# Mutational analysis of a nanobody against a Pseudomonadota regulatory protein

The target, a regulatory protein from Pseudomonadota, has the sequence: MRYSPEALMAFVETVSCGSFSAAARRLRKSQSTISTAIAHLEADLGFSLFDRSSRQPVLTEEGKRVLSYVQAILSASDRLDEVALTLSGETEARLTFVLSDTLHPDSLEELMVAV

The starting nanobody has the sequence: QVQLQESGGGLVMTGGSLRLSCAVSGRTYSIFGMAWFRQAPGKEREFVSGMLFYNGNTYSADSVKDRFTISRDKTKNTVYLQMNSLKPEDTAVYYCAASNRVYDTVPEMVKNVRYWGQGTQVTVSS

Predicted structure:
């Protein structure tokens, strides 16, 4: 993937916060780190996401148009994390059940309800 | 997934003030605008005030624009409604709502809100 997840997150958080400084505070990074990540993303895209001619950066029309695509990438990553946590929990529960049954062969207790 | 939770409602005398809060949790990077609505008993839910996050633009219904102010804490993703000079006709359940898309105007945004809070009661007595 041509675009770093860090740069994509920096972009979306800046739009959501309405400023680079607020996004930096929310992401617990320096403002220069946020600005640099977005500038690299703009270079990779070939157009500006923010107009910096004024003191407060303004989301460009190009930025508005790509925002939904960046959101989709980040949302898919979050869904992957959710599925991975579920599958890891199911695997650990199955392993625990197998080990418990092996260590206590006379136990006839029902399969415990997963929490 | 995004959850909205209102707070700050209560009973207040005519002419008084209240400040409502709406806390956003979950995937807060998915929210680009928020609005307040209200619903009085037996009436339809109506728009009160809204804000676009990317530019800070606000818009309020004519009935409240001189008395209610929407604001937010950009770092906490908390939106506020300051309600001054309250009247009995302001009595309602107040809801916060949020949009997951960027719109050019608040009226456009409020036609397409995605998430709703549970509501908080505001009662203005004589």
């Amino acid at each position: 993937m041509r675009y770093s997840p860090e740069a994509l997150m920096a972009f979306v958080e800046t739009v959501s916060c309405g400023s680079f400084s607020a996004a930096a505070r929310r992401l617990r990074k320096s403002q220069s780190t946020i600005s640099t990540a977005i500038a690299h993303l703009e270079a990779d895209l070939g157009f500006s996401l923010f107009d910096r001619s004024s003191r407060q950066p303004v989301l460009t029309e190009e930025g508005k148009r790509v925002l939904s695509y960046v959101q989709a990438i980040l949302s898919a990553s979050d869904r992957l994390d959710e599925v991975a946590l579920t599958l890891s929990g199911e695997t650990e529960a199955r392993l625990t059940f197998v080990l418990s049954d092996t260590l206590h062969p006379d136990s006839l207790e029902e399969l415990m309800v997963a929490v | 997934q995004v959850q909205l939770q209102e707070s700050g409602g209560g009973l207040v005398m005519t002419g008084g003030s209240l400040r409502l809060s709406c806390a956003v949790s979950g995937r807060t990077y998915s929210i680009f605008g928020m609005a307040w609505f209200r619903q009085a008993p037996g009436k339809e839910r109506e728009f009160v005030s809204g804000m676009l996050f990317y530019n800070g633009n606000t818009y309020s219904a004519d009935s409240v624009k001189d008395r209610f102010t929407i604001s937010r804490d950009k770092t906490k993703n908390t939106v506020y409604l300051q309600m001054n000079s309250l009247k009995p006709e302001d009595t309602a359940v107040y809801y916060c709502a949020a949009s997951n898309r960027v719109y050019d105007t608040v009226p456009e945004m409020v036609k397409n809100v995605r998430y709703w809070g549970q509501g908080t009661q505001v009662t203005v007595s004589s």

Numbering runs sequentially along each chain, and residues belong to the nanobody unless assigned to the target. All structures and binding effects are computed, not measured.

The site is mostly helical. In CDR1, Y29 lies against target M9, V12, E13, L74 and D78, while F32 covers a neighbouring, largely nonpolar patch. Y54 in CDR2 and V102 and D104 in CDR3 gather around target K64, and framework R72 hydrogen-bonds to the backbone of target S16 and C17. Each candidate derives from the template, the best design so far.

## 1. S30->T/N100->S/P107->A/M109->F

S30 grazes target Q71, with which N100 forms a backbone hydrogen bond; P107 and M109 have no steady partner. The mutations are predicted to weaken binding and are dropped. T30 and S100 reproduce the old contacts, leaving the loss unexplained.

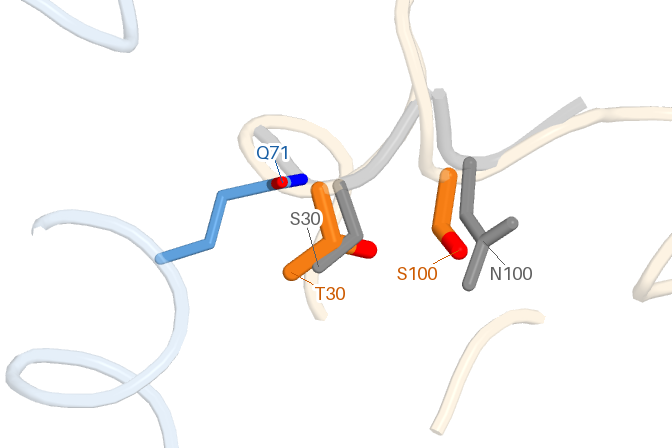
N100->S and S30->T beside target Q71, with old side chains gray, new ones orange and target residues blue. Throughout, dashed lines are the polar contacts of just the one model drawn; some don't hold up in repeat predictions, and the text doesn't count them.

## 2. I31->F/F53->M/V102->Q

I31 makes a backbone hydrogen bond to target S16, F53 rests on the same serine, and V102 meets target K64 and L67. Weaker binding is predicted, so the template stands. Both serine contacts survive, but Q102 loses target K64, and R27 loses its salt bridge to target E82. Polar glutamine may suit this surface less than valine, although its effect is not isolated.

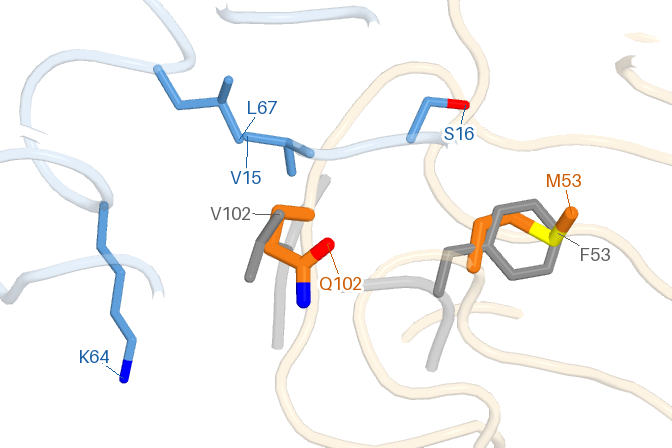
F53->M and V102->Q with target V15, S16, K64 and L67.

## 3. F32->S

F32 spans target V12, V15, S16, L67 and Q71. Serine is predicted to weaken binding greatly and is rejected. The candidate cannot be placed reliably on the target, probably because a small hydroxyl-bearing side chain cannot replace the ring's broad nonpolar surface.

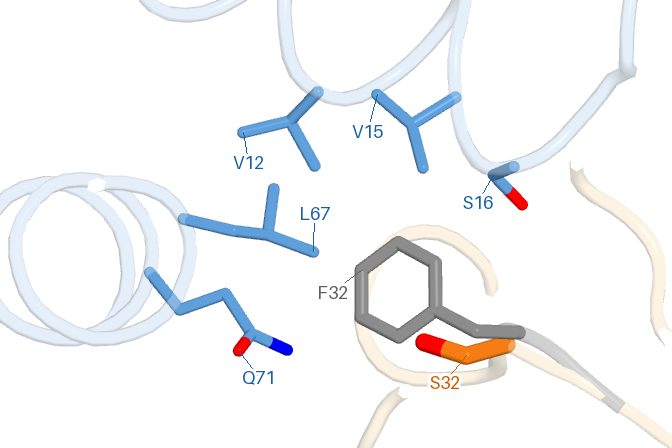
F32->S laid onto the template's pose, with target V12, V15, S16, L67 and Q71.

## 4. S30->H

S30 makes only glancing contact with target Q71. Histidine is predicted to strengthen binding, and this candidate becomes the template. H30 touches that glutamine just as lightly, and the salt bridge from R27 to target E82 disappears, so the contacts do not account for the gain.

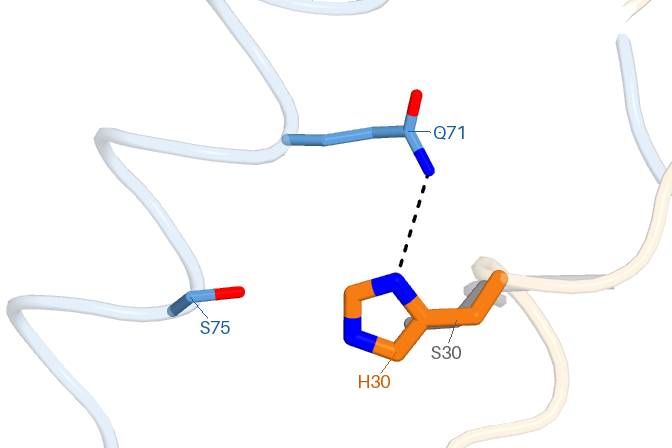
S30->H near target Q71 and S75.

## 5. R27->Y/Y29->W/F32->A

In this template, R27 pairs with target D78, Y29 no longer holds a steady contact, and F32 covers its usual patch. The combination is predicted to weaken binding sharply and is discarded. No dependable pose emerges. Losing the F32 ring is a plausible cause, given candidate 3, though the other mutations may contribute.

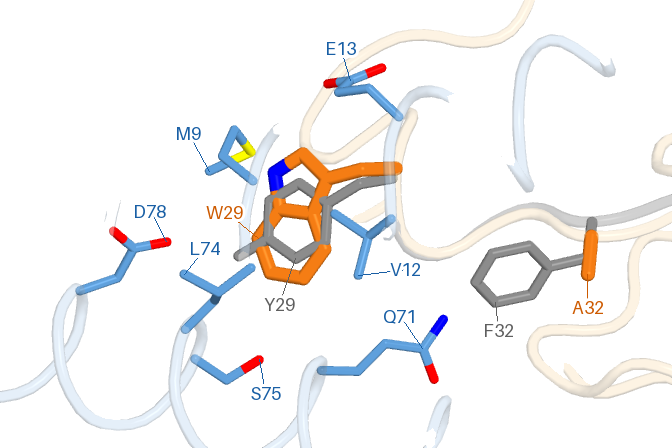
Y29->W and F32->A with target M9, V12, E13, Q71, L74 and D78.

## 6. T28->R/H30->W/N100->I

T28 lacks a steady partner, while H30 and N100 only brush target Q71. Together the mutations are predicted to strengthen binding, and all three are carried forward.

W30 spreads over target M9, V12, S16, Q71 and L74 and hydrogen-bonds to target E13, occupying much of the surface that Y29 originally covered. R28 grazes target D78, and I100 makes a backbone hydrogen bond to target Q71. Tryptophan plausibly suits a nonpolar patch with an acidic edge, since its indole offers both a wide face and an NH donor. This candidate alone cannot apportion the gain.

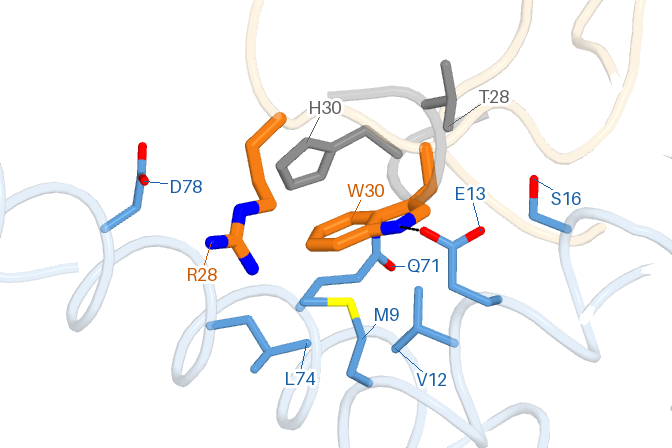
H30->W and T28->R with target M9, V12, E13, S16, Q71, L74 and D78.

## 7. R28->F/F32->L/V102->P

R28 skims target D78, F32 reaches from target V12 to Q71, and V102 rests on target L67. Predicted binding weakens greatly, and the template is kept. F28 packs against target D78 and P102 adds target L59 and K64, but L32 misses target V12 and Q71. Y54 and N77 also lose hydrogen bonds. The added packing apparently cannot offset these losses.

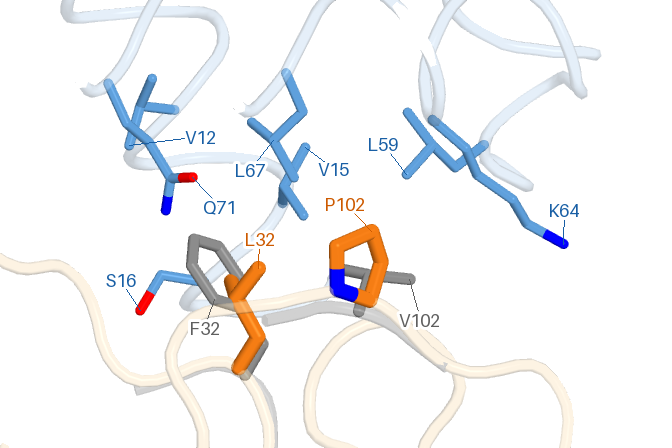
F32->L and V102->P with target V12, V15, L59, K64, L67 and Q71.

## 8. Y29->F

Y29 now lightly touches target R79. Removing its hydroxyl is predicted to leave binding essentially unchanged, and the template remains. F29 has no steady contact, suggesting that the hydroxyl contributes little here.

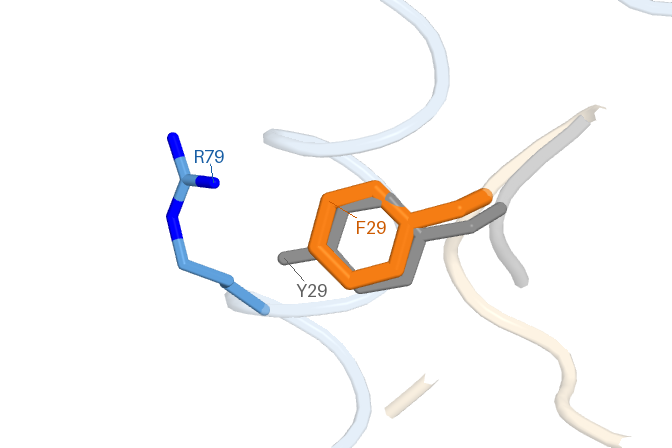
Y29->F beside target R79.

## 9. Y29->L/F32->Y/F53->M/I100->D

Y29 grazes target R79, F32 fills its patch, F53 lies on target S16, and I100 has its backbone bond to target Q71. This set is predicted to weaken binding markedly and is not retained.

Y32 gains a hydrogen bond to target Q71 but loses target V12. M53 and D100 make only faint contacts, and L29 makes no steady one. The cost of stripping water from the new hydroxyl and carboxylate may add to the lost contacts.

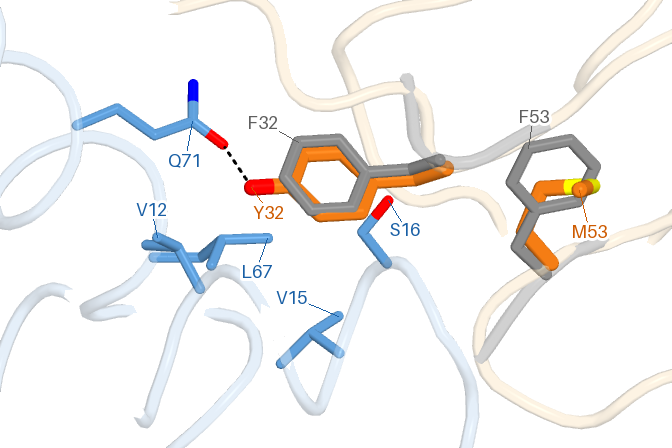
F32->Y and F53->M with target V12, V15, S16, L67 and Q71.

## 10. P107->E

P107, in CDR3, has no lasting contact with the target. Predicted binding stays about level, so proline is kept. Although R28 now settles against target D78, E107 finds no partner, consistent with a position outside the interface.

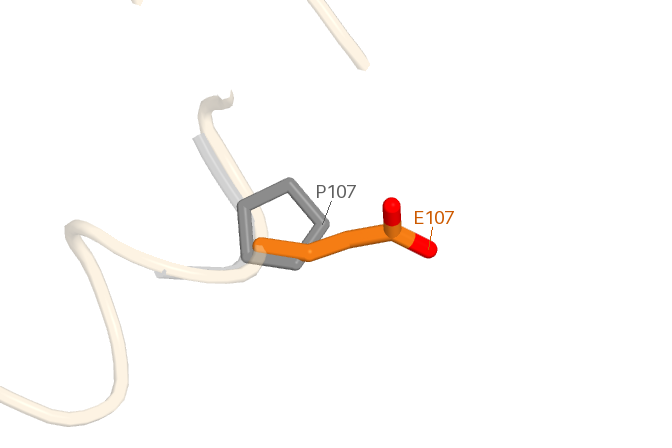
P107->E, with no target residue close enough to draw.

## 11. R28->T/W30->T/I100->S/V113->I

R28 brushes target D78, W30 covers the patch around target M9, I100 bonds to target Q71, and V113 has no steady partner. A large weakening of binding is predicted, and the candidate is set aside.

T28 makes a backbone hydrogen bond to target S16, as T30 and S100 do to target Q71. Y29 returns to target M9 and V12, but seemingly cannot make up for the missing indole.

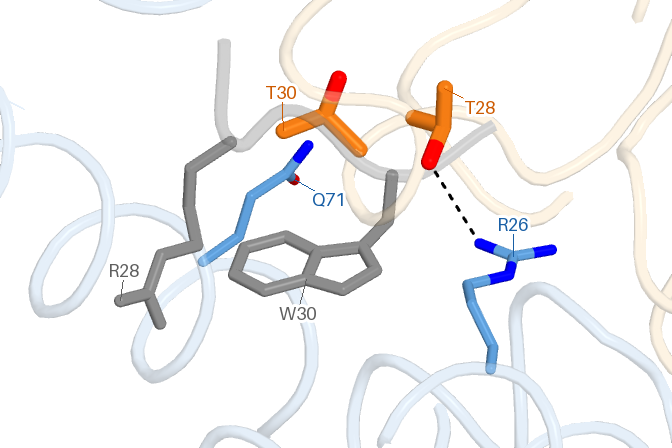
W30->T and R28->T with target R26 and Q71, the template laid onto the new pose.

## 12. Y29->F/N57->D/V102->F/M109->F

V102 contacts target L67 and Y29 skims target R79; N57 and M109 have no steady partners. The four mutations are predicted to strengthen binding and enter the template.

Of the new residues, only F102 engages steadily, covering target V15, L59, K64 and L67. Elsewhere, W30, Y54 and D104 gain packing, while F32 loses target V12. The larger ring plausibly bridges the nonpolar residues and the lysine's aliphatic stem better than valine. Y29->F is neutral alone, but contributions from D57 and F109 cannot be excluded.

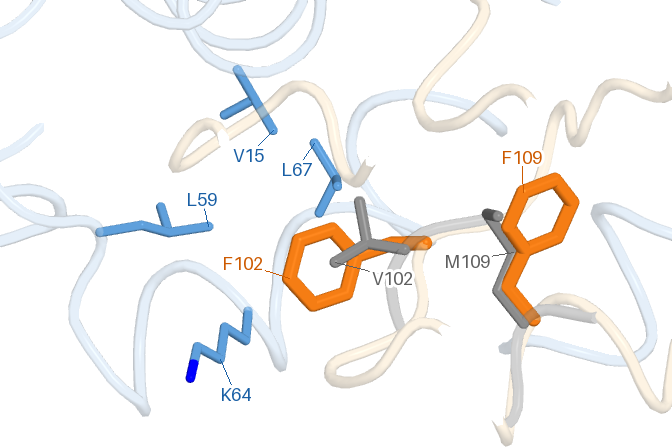
V102->F and M109->F with target V15, L59, K64 and L67, the previous template laid onto the new pose.

## 13. W30->G/F32->K/F53->N/I100->W

W30 and F32 cover adjoining patches, F53 skims target V15 through G18, and I100 bonds to target Q71. These mutations are predicted to weaken binding severely and are rejected. No reliable complex is obtained, probably because two central rings vanish and a charge is introduced opposite nonpolar surface.

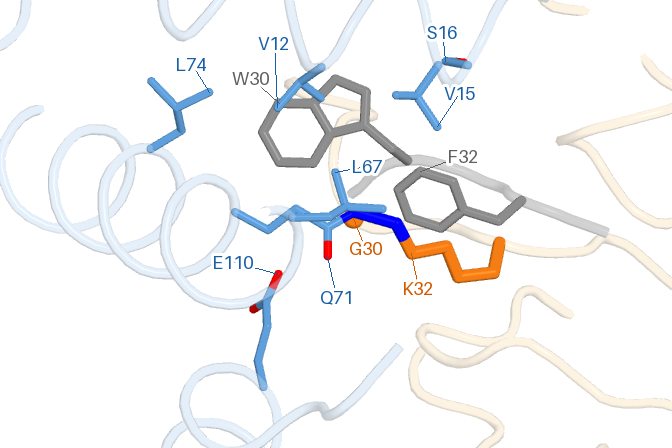
W30->G and F32->K with target V12, V15, S16, L67, Q71 and L74.

## 14. I31->Y

I31 engages target S16 through a backbone hydrogen bond. Tyrosine is predicted to weaken binding greatly, so isoleucine stays. The bond persists, but Y54 loses its packing against target K64, and D104 no longer sits near target E61. These changes hardly explain so large an effect; the bulkier ring may disturb the loop that presents W30 and F32.

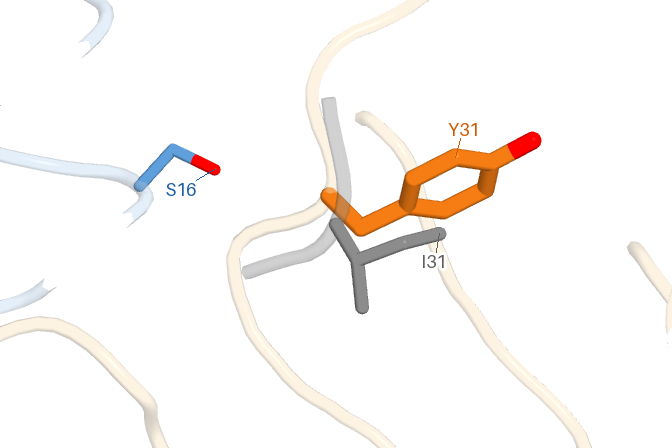
I31->Y beside target S16.

## 15. R28->T/W30->T/G33->S/F102->V

R28 now forms a salt bridge with target E82, W30 and F102 cover their respective patches, and G33 has no steady contact. Much weaker binding is predicted, leaving the template in place. The candidate has no trustworthy pose, plausibly because two aromatic anchors and a charge pair are removed together.

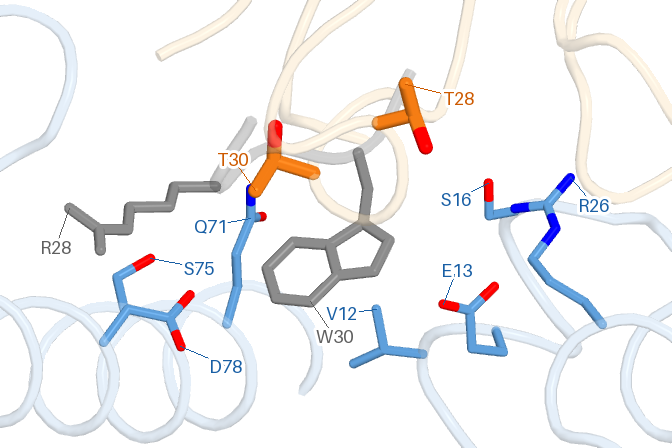
W30->T and R28->T with target V12, E13, S16, R26, Q71 and D78.

## 16. W30->R

W30 lies across target M9, V12, E13, S16, Q71 and L74, hydrogen-bonding to the glutamate. Arginine is predicted to weaken binding sharply and is not adopted.

R30 still packs against target M9 and V12, and gains a salt bridge to target D78 and a backbone bond to target Q71. The remaining indole contacts disappear, however, and F102 loses target V15. This single mutation suggests that broad ring packing and the bond to target E13 outweigh a new charge pair.

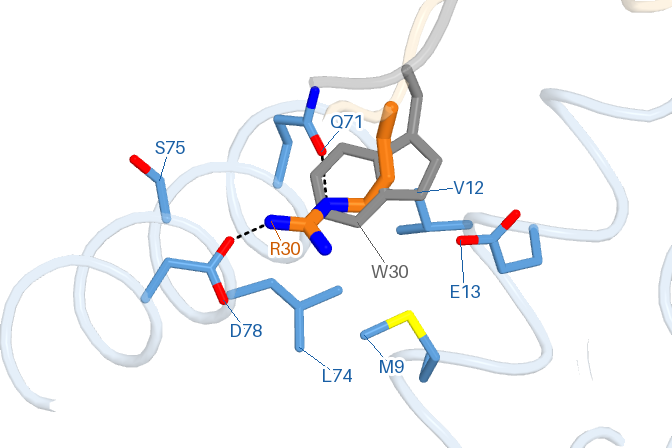
W30->R with target M9, V12, E13, Q71, L74 and D78.

## The resulting design and the target's preferences

The best design overall is candidate 12: QVQLQESGGGLVMTGGSLRLSCAVSGRRFWIFGMAWFRQAPGKEREFVSGMLFYNGDTYSADSVKDRFTISRDKTKNTVYLQMNSLKPEDTAVYYCAASIRFYDTVPEFVKNVRYWGQGTQVTVSS

It carries T28->R/Y29->F/S30->W/N57->D/N100->I/V102->F/M109->F and is predicted to bind far more strongly than the starting nanobody, with a confidently modelled interface.

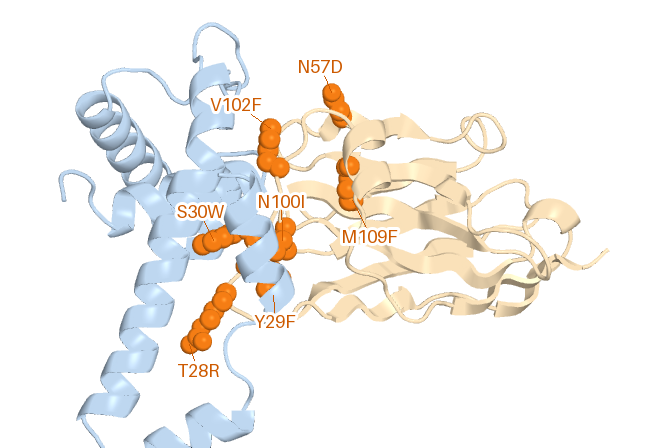
The final complex, with the target pale blue, the nanobody pale orange and side chains that differ from the start as orange spheres.

The predictions favor three aromatic anchors. Tryptophan at 30 covers target M9, V12 and L74 while bonding to target E13; phenylalanine at 32 sits on target V15, S16, L67 and Q71; and phenylalanine at 102 extends the packing to target L59 and K64. Single mutations support the first two, whereas F102 is tested only in combination.

Around this core, the favored design keeps Y54 packing, backbone bonds from I31 and I100, framework contacts from R72, T75 and N77, and salt bridges from R28 and D104 to target E82 and K64, respectively. Positions 29 and 107 tolerate the single mutations tried. The predictions disfavor tyrosine at 31 and small or charged replacements for W30, and every candidate that replaces F32 fares far worse, even when it gains new contacts.